User: The target is the UPF0122 protein GMD30_06910 from Eubacteriales, possibly just one domain of it: MEEKLQQAYLYDFYGELLNEHQRRIYEDFVFNDLSLGEIAGEEGITRQGVADMIKRCGKKLSDYEKKLHLVEKFLSVKQDVEEIHRLAEQFHQTKDEQIVEQIATISNQILEEL

The starting binder is a nanobody: QVQLVESGGGLVQAGDSLRLSCAASGRTFSTGYMGWFRQALGKEREFVAVINLSSGSTYYTDSVKGRFTISRDNAKNTVYLQMNSLKPEDTAVYYCARSERRYLLFYDEAEPYDYWGQGTQVTVSS

Co-folded model of the target and the binder:
Amino acid sequence: MEEKLQQAYLYDFYGELLNEHQRRIYEDFVFNDLSLGEIAGEEGITRQGVADMIKRCGKKLSDYEKKLHLVEKFLSVKQDVEEIHRLAEQFHQTKDEQIVEQIATISNQILEEL
Amino acid sequence: QVQLVESGGGLVQAGDSLRLSCAASGRTFSTGYMGWFRQALGKEREFVAVINLSSGSTYYTDSVKGRFTISRDNAKNTVYLQMNSLKPEDTAVYYCARSERRYLLFYDEAEPYDYWGQGTQVTVSS
């Protein structure tokens, strides 16, 4: 499950850099749960050809992320925003002013990342 | 500025246990990742285990799952690798590593780790 989510994020950020044929095959495998055989039948190529293309596409997407780090930055910010949201709900219940300090700290961490 | 010092390596027999320690100098960290890589003779360095210091989440390479446990001593700025049911294939130099990034997508690759220890030898005889 973690790997499928990782593949989905990489594709969401960098999938437009693949060509149309690569995108179709990658989407079928990753998002539509088609088997290599099903994709090979649709594309008129061998199962190994499909597997090789998926591997190359995955490496390409990973290489973009290693240079650009957009997925990592997004996930870091997402975690911070989720924690801010949790703290805001907790503040609504408790009115503990120390929670406001924690929110301010996390907000500053987000600004440093951006 | 940050120095990592491993300890606890040695020579043991198959089936034995060892506990590796990695002490980080300087300030206590509350974020980032600390973990373990290993390098067997003639092989490339490979990922073993990592802990996210803020979340406590742990990740392991498949060959050590169920046998190795990574943990942290919050008071001592130290991480541990408990290695149980050791096999000759676990023989390697074990390196402690740290990344300051708050989220690692590729935590099993060496590139994002900024600080490395000198390594400690673990030898498992059959």

How does it sit?

Expert: Its CDR3 loop lies against a mostly helical surface. Numbering each chain sequentially, binder Arg101 forms a salt bridge with target Glu72, binder Arg102 with target Asp80 and Glu113, and binder Glu109 with target Lys66. The binder's Tyr103, Leu105 and Phe106 supply close packing. All structures and binding effects here are model predictions, not experimental findings.

User: Taking that as the working design, what if the binder changes arginine 101 to lysine, tyrosine 103 to phenylalanine and leucine 105 to glutamate?

Expert: Predicted binding is much weaker, with no reliable placement on the target. Leu105 sits against target Gln6, Glu65, Val71 and Glu72, so a glutamate there may be repelled, though the other substitutions could contribute.

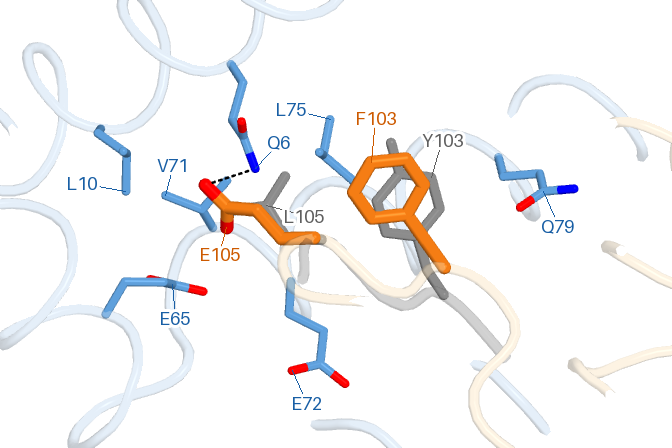
Leucine 105 to glutamate and tyrosine 103 to phenylalanine near target Glu65, Glu72 and Leu75, with old side chains gray, new ones orange and target residues blue. Each close-up shows one of several predicted models, with close polar atoms joined by dashes; the text counts only contacts that most of the models share.

User: What about arginine 102 to asparagine, tyrosine 103 to leucine and phenylalanine 106 to isoleucine?

Expert: This candidate has much weaker predicted binding and no dependable pose. It removes Arg102's charge and the rings that rest on target Leu75 and Ser76 (Tyr103) and Ser62, Glu65 and Lys66 (Phe106). Smaller side chains may cover those surfaces poorly.

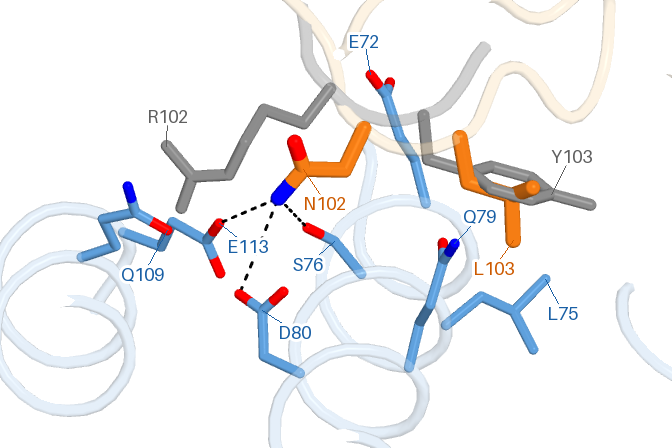
Arginine 102 to asparagine and tyrosine 103 to leucine near target Leu75, Asp80 and Glu113.

User: And arginine 101 to tyrosine with glutamate 109 to aspartate?

Expert: Predicted binding is weaker, and the pose is uncertain. Tyrosine cannot form a salt bridge with target Glu72, and the shorter aspartate may fall short of target Lys66. The starting design stays.

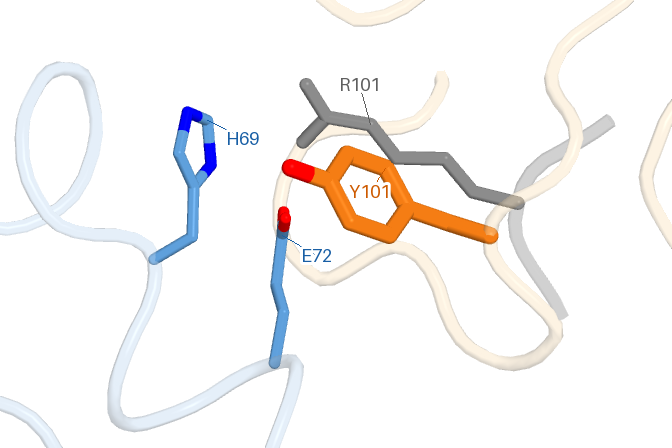
Arginine 101 to tyrosine beside target His69 and Glu72.

User: Suppose we change arginine 101 to serine and phenylalanine 106 to tryptophan.

Expert: Predicted binding is stronger, making this the working design. Trp106 keeps the phenylalanine's contacts and also reaches target Gln6 and Leu10. Ser101 has no lasting contact, and binder Leu105 loses its backbone hydrogen bond to target Gln6. The larger ring plausibly outweighs these losses, although it is not tested alone.

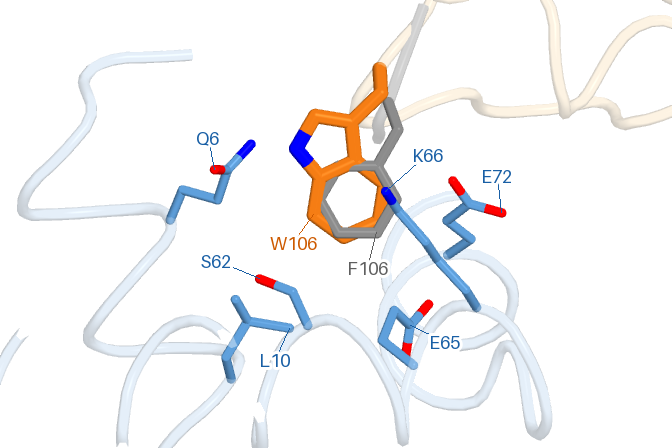
Phenylalanine 106 to tryptophan among target Gln6, Leu10, Ser62, Glu65 and Lys66.

User: From there, how do arginine 102 to glutamine, leucine 104 to lysine and leucine 105 to aspartate fare?

Expert: They leave predicted binding much weaker, without a trustworthy pose. Leu104 only grazes the target, so likelier causes are losing Arg102's salt bridges and putting an acid between target Glu65 and Glu72.

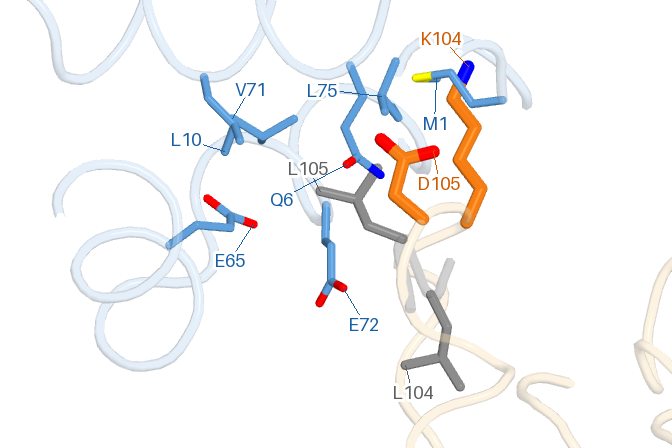
Leucine 105 to aspartate and leucine 104 to lysine, laid onto the earlier pose near target Glu65, Val71 and Glu72.

User: What about arginine 102 to tyrosine, tyrosine 103 to asparagine and leucine 105 to methionine?

Expert: Predicted binding is much weaker, and the placement is unresolved. Methionine keeps position 105 hydrophobic, but asparagine offers target Leu75 little nonpolar surface, and Tyr102 brings no charge to the target's acids. The effects cannot be separated.

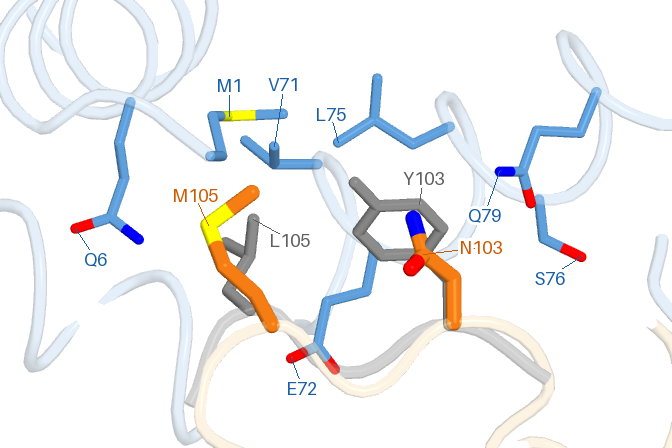
Leucine 105 to methionine and tyrosine 103 to asparagine, overlaid on the earlier pose near target Val71, Leu75 and Ser76.

User: How about leucine 105 to lysine with tryptophan 106 to leucine?

Expert: The result is much weaker predicted binding, with no settled pose. Lysine might seem suited to the nearby glutamates, but Leu105 also packs against the target's nonpolar Met1 and Val71, where burying a charge could be costly. Leu106, meanwhile, offers less surface than tryptophan.

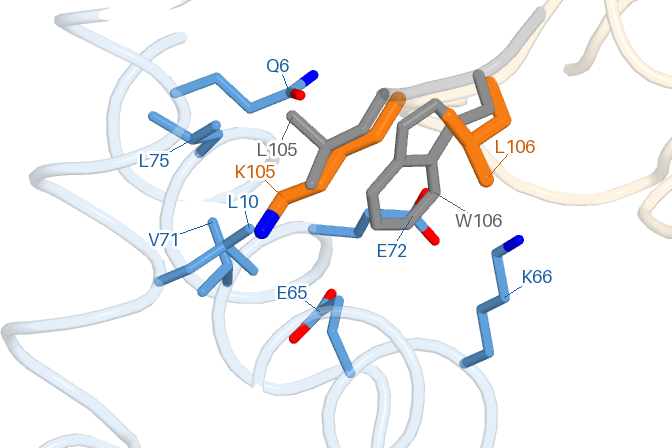
Leucine 105 to lysine and tryptophan 106 to leucine, placed on the earlier pose near target Leu10, Glu65 and Val71.

User: And leucine 105 to asparagine with glutamate 109 to isoleucine?

Expert: Here too predicted binding is much weaker, and no clear pose emerges. Asparagine resembles leucine in size but is polar, probably a poor match for target Val71. Isoleucine cannot pair with the charge on target Lys66.

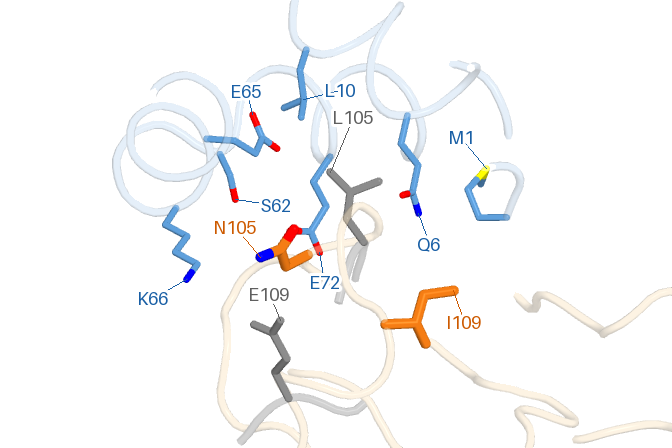
Leucine 105 to asparagine and glutamate 109 to isoleucine near target Glu65, Lys66 and Glu72.

User: What happens with arginine 102 to proline, tyrosine 103 to arginine and glutamate 109 to tyrosine?

Expert: Predicted binding becomes much weaker, with the placement in doubt. The candidate removes the binder's remaining salt bridges and replaces the ring on target Leu75 with a charged group. Proline may also distort the loop.

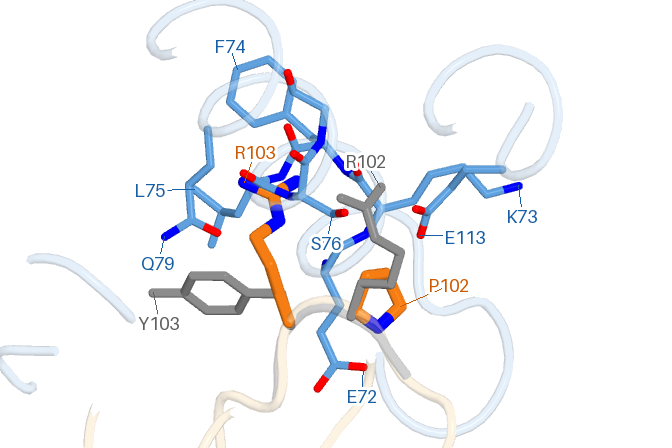
Tyrosine 103 to arginine and arginine 102 to proline, laid onto the earlier pose near target Leu75, Ser76 and Glu113.

User: And arginine 102 to lysine, leucine 104 to arginine and tryptophan 106 to lysine?

Expert: Together they give much weaker predicted binding and no credible pose. Lys102 preserves the positive charge, but Lys106 trades a broad ring for a charge beside the target's own Lys66, a possible source of repulsion.

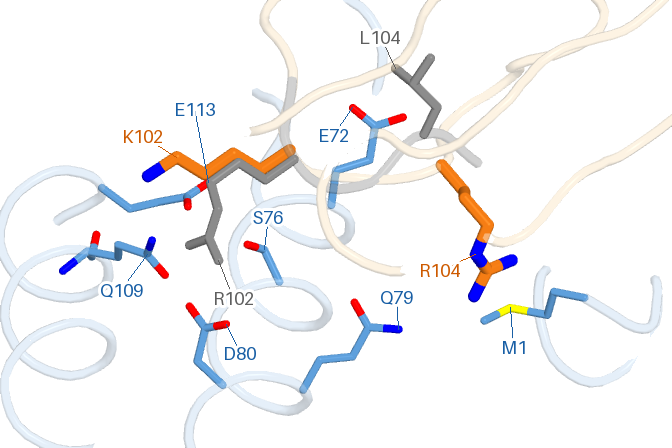
Arginine 102 to lysine and leucine 104 to arginine, overlaid on the earlier pose near target Glu72, Asp80 and Glu113.

User: What about serine 101 to arginine with arginine 102 to glycine?

Expert: Predicted binding is stronger, and this becomes the working design. Arg101 restores the salt bridge to target Glu72. Gly102 only brushes target Ser76 and Gln79, giving up the bridges to Asp80 and Glu113, so those are dispensable here. Glycine's flexibility may help the loop settle, though the contacts alone do not explain the gain.

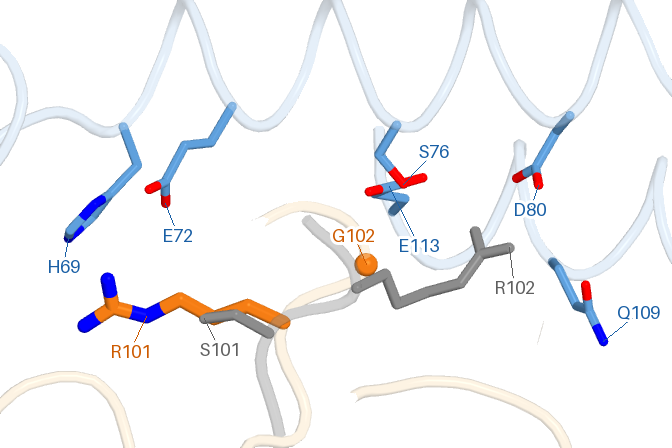
Arginine 102 to glycine and serine 101 to arginine near target Glu72, Asp80 and Glu113.

User: On that design, what about leucine 104 to glutamine and leucine 105 to threonine?

Expert: Predicted binding is much weaker, and the pose becomes unreliable. Leu104 makes little contact, so suspicion falls on the shorter, more polar Thr105, which may underfill the space by target Met1 and Val71.

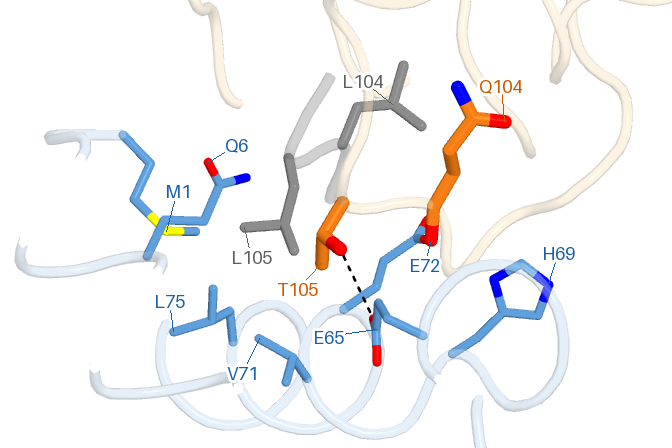
Leucine 105 to threonine and leucine 104 to glutamine near target Met1, Val71 and Glu72.

User: And threonine 31 to aspartate with arginine 101 to histidine?

Expert: That pair makes predicted binding much weaker, with no firm placement. Histidine is shorter and mostly neutral, a doubtful partner for target Glu72. Thr31, in CDR1, just skims target Gln109, and aspartate would bring negative charge toward an acidic region.

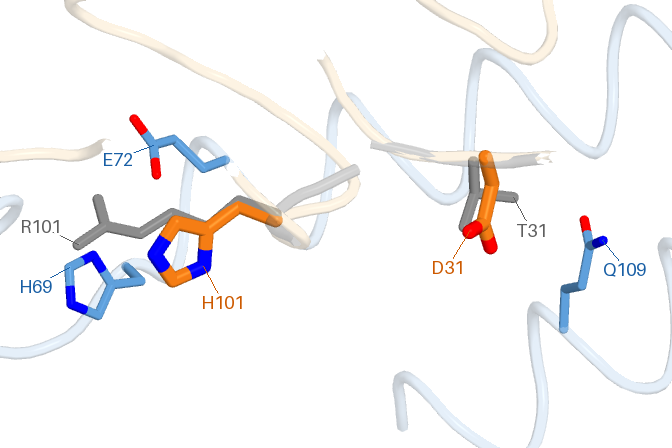
Arginine 101 to histidine and threonine 31 to aspartate, placed on the earlier pose near target Glu72 and Gln109.

User: How does glycine 102 to leucine fare with leucine 105 to lysine?

Expert: Predicted binding is much weaker, and the pose is again unclear. Lysine once more replaces the leucine against target Met1 and Val71, this time with Trp106 intact. Leu102 may also restrict the loop, so the blame could be shared.

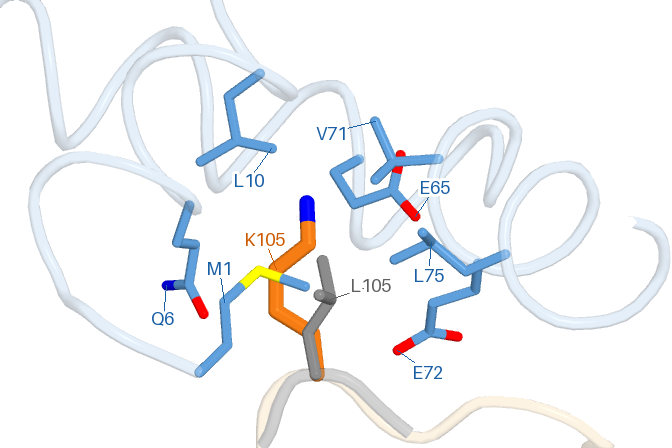
Leucine 105 to lysine, laid onto the earlier pose among target Met1, Glu65, Val71 and Glu72.

User: What about asparagine 52 to serine, serine 55 to tyrosine and leucine 104 to isoleucine?

Expert: This candidate has stronger predicted binding and takes over as the working design. In CDR2, Ser55 only grazes target Gln79, whereas Tyr55 packs against Gln79 and Glu83 and hydrogen bonds to Asp80. Binder Tyr103 now meets Gln79 too. Ser52 loses a faint contact and Ile104 stays marginal, so the new tyrosine is the likeliest contributor.

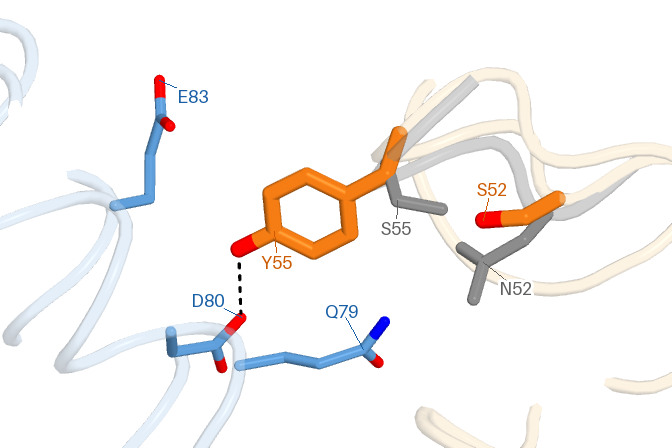
Serine 55 to tyrosine and asparagine 52 to serine near target Gln79, Asp80 and Glu83.

User: Then arginine 101 to threonine with glycine 102 to serine?

Expert: Predicted binding is much weaker. Thr101 hardly reaches target Glu72, and Ser102 adds little, leaving neither position with a salt bridge. That probably matters more than the hydrogen bond binder Trp106 gains to target Gln6.

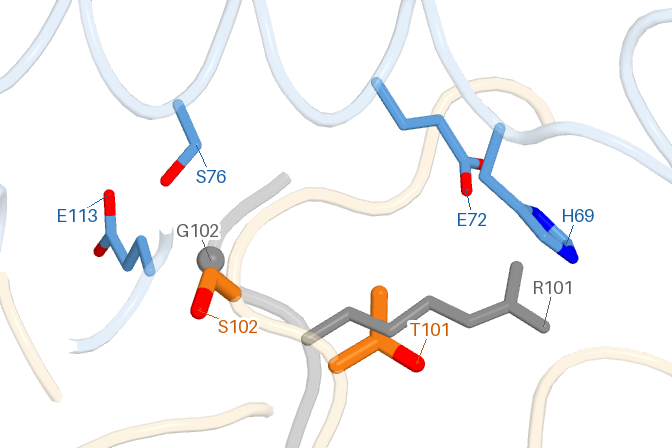
Glycine 102 to serine and arginine 101 to threonine near target Glu72, Ser76 and Glu113.

User: And glycine 102 to arginine with glutamate 111 to aspartate?

Expert: The outcome is much weaker predicted binding. Arg102 regains salt bridges with target Asp80 and Glu113, and binder Trp106 hydrogen bonds to target Gln6, while Asp111 loses only a faint touch on target His69. These contacts do not account for the decline, and they show that added salt bridges need not improve a design.

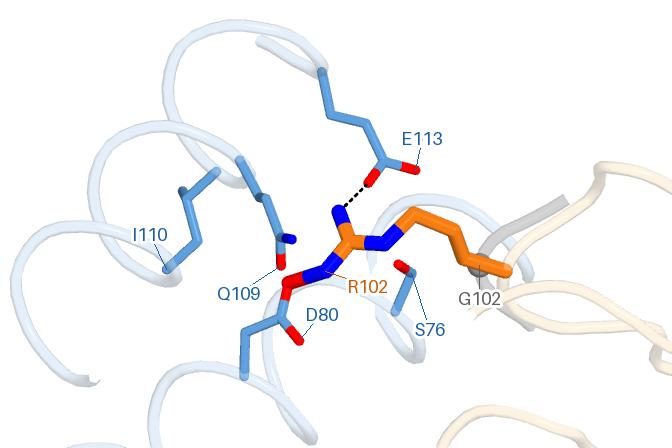
Glycine 102 to arginine near target Asp80 and Glu113.

User: What about threonine 31 to serine and tyrosine 103 to leucine?

Expert: Predicted binding is weaker. Binder Ser31 packs against target Gln109, and binder Ser30 gains a hydrogen bond to it. Leu103 still covers target Leu75 and Ser76 but misses Gln79, suggesting that the tyrosine's longer reach matters.

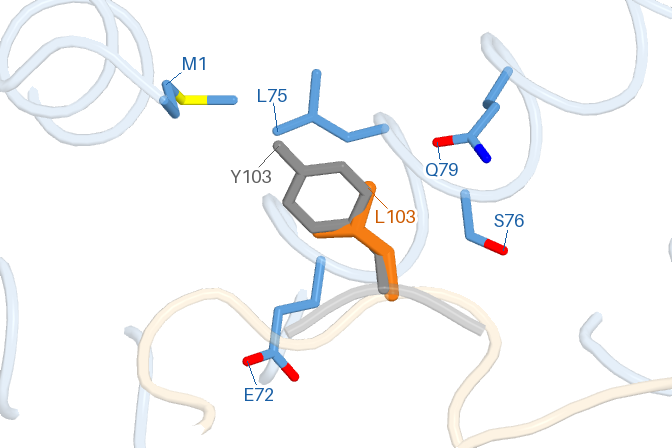
Tyrosine 103 to leucine beside target Leu75, Ser76 and Gln79.

User: And threonine 31 to histidine, tyrosine 55 to lysine and arginine 101 to lysine?

Expert: Predicted binding ends up much weaker. His31 hydrogen bonds to target Glu113 and binder Tyr103 picks up target Met1, but Lys55 loses the tyrosine's packing and hydrogen bond, and Lys101 scarcely meets target Glu72. Positive charge alone seems insufficient near these acids.

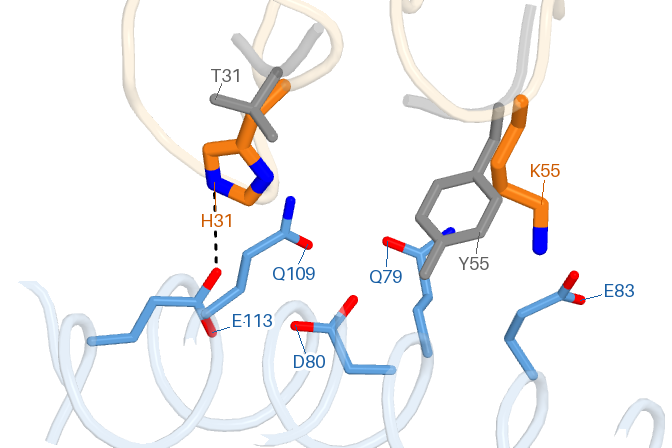
Tyrosine 55 to lysine and threonine 31 to histidine near target Gln79, Asp80, Glu83 and Glu113.

User: Which design is best overall?

Expert: The working design that carries Ser52, Tyr55, Gly102, Ile104 and Trp106 as its changes from the start. Its predicted binding is much stronger than the original's, and its interface is modelled with confidence.

Its sequence is: QVQLVESGGGLVQAGDSLRLSCAASGRTFSTGYMGWFRQALGKEREFVAVISLSYGSTYYTDSVKGRFTISRDNAKNTVYLQMNSLKPEDTAVYYCARSERGYILWYDEAEPYDYWGQGTQVTVSS

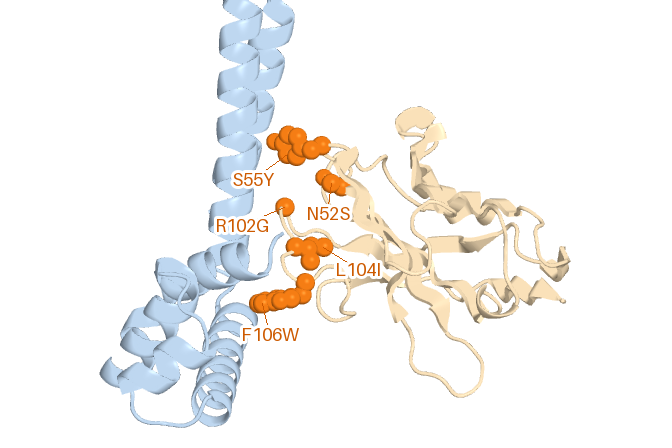
The whole final complex, with the target pale blue, the binder pale orange and side chains that differ from the start as orange spheres.

User: So what does this target want from a binder?

Expert: The predictions favor broad packing in CDR3: tyrosine at binder position 103 over target Leu75, Ser76 and Gln79, leucine at 105 against Met1, Glu65, Val71 and Glu72, and tryptophan at 106 spanning Gln6, Leu10, Ser62, Glu65 and Lys66. In CDR2, they favor tyrosine at 55, which both packs and hydrogen bonds to target Asp80. Binder Arg101 and Glu109 supply salt bridges to target Glu72 and Lys66, with glycine preferred at 102 alongside that arginine.

Because substitutions come in groups, each preference is an inference. Still, the predictions argue against polar or charged side chains at 105, giving up the rings at 55, 103 or 106, replacing binder Glu109, leaving both 101 and 102 without arginine, and adding positive charge simply because the target has acids nearby.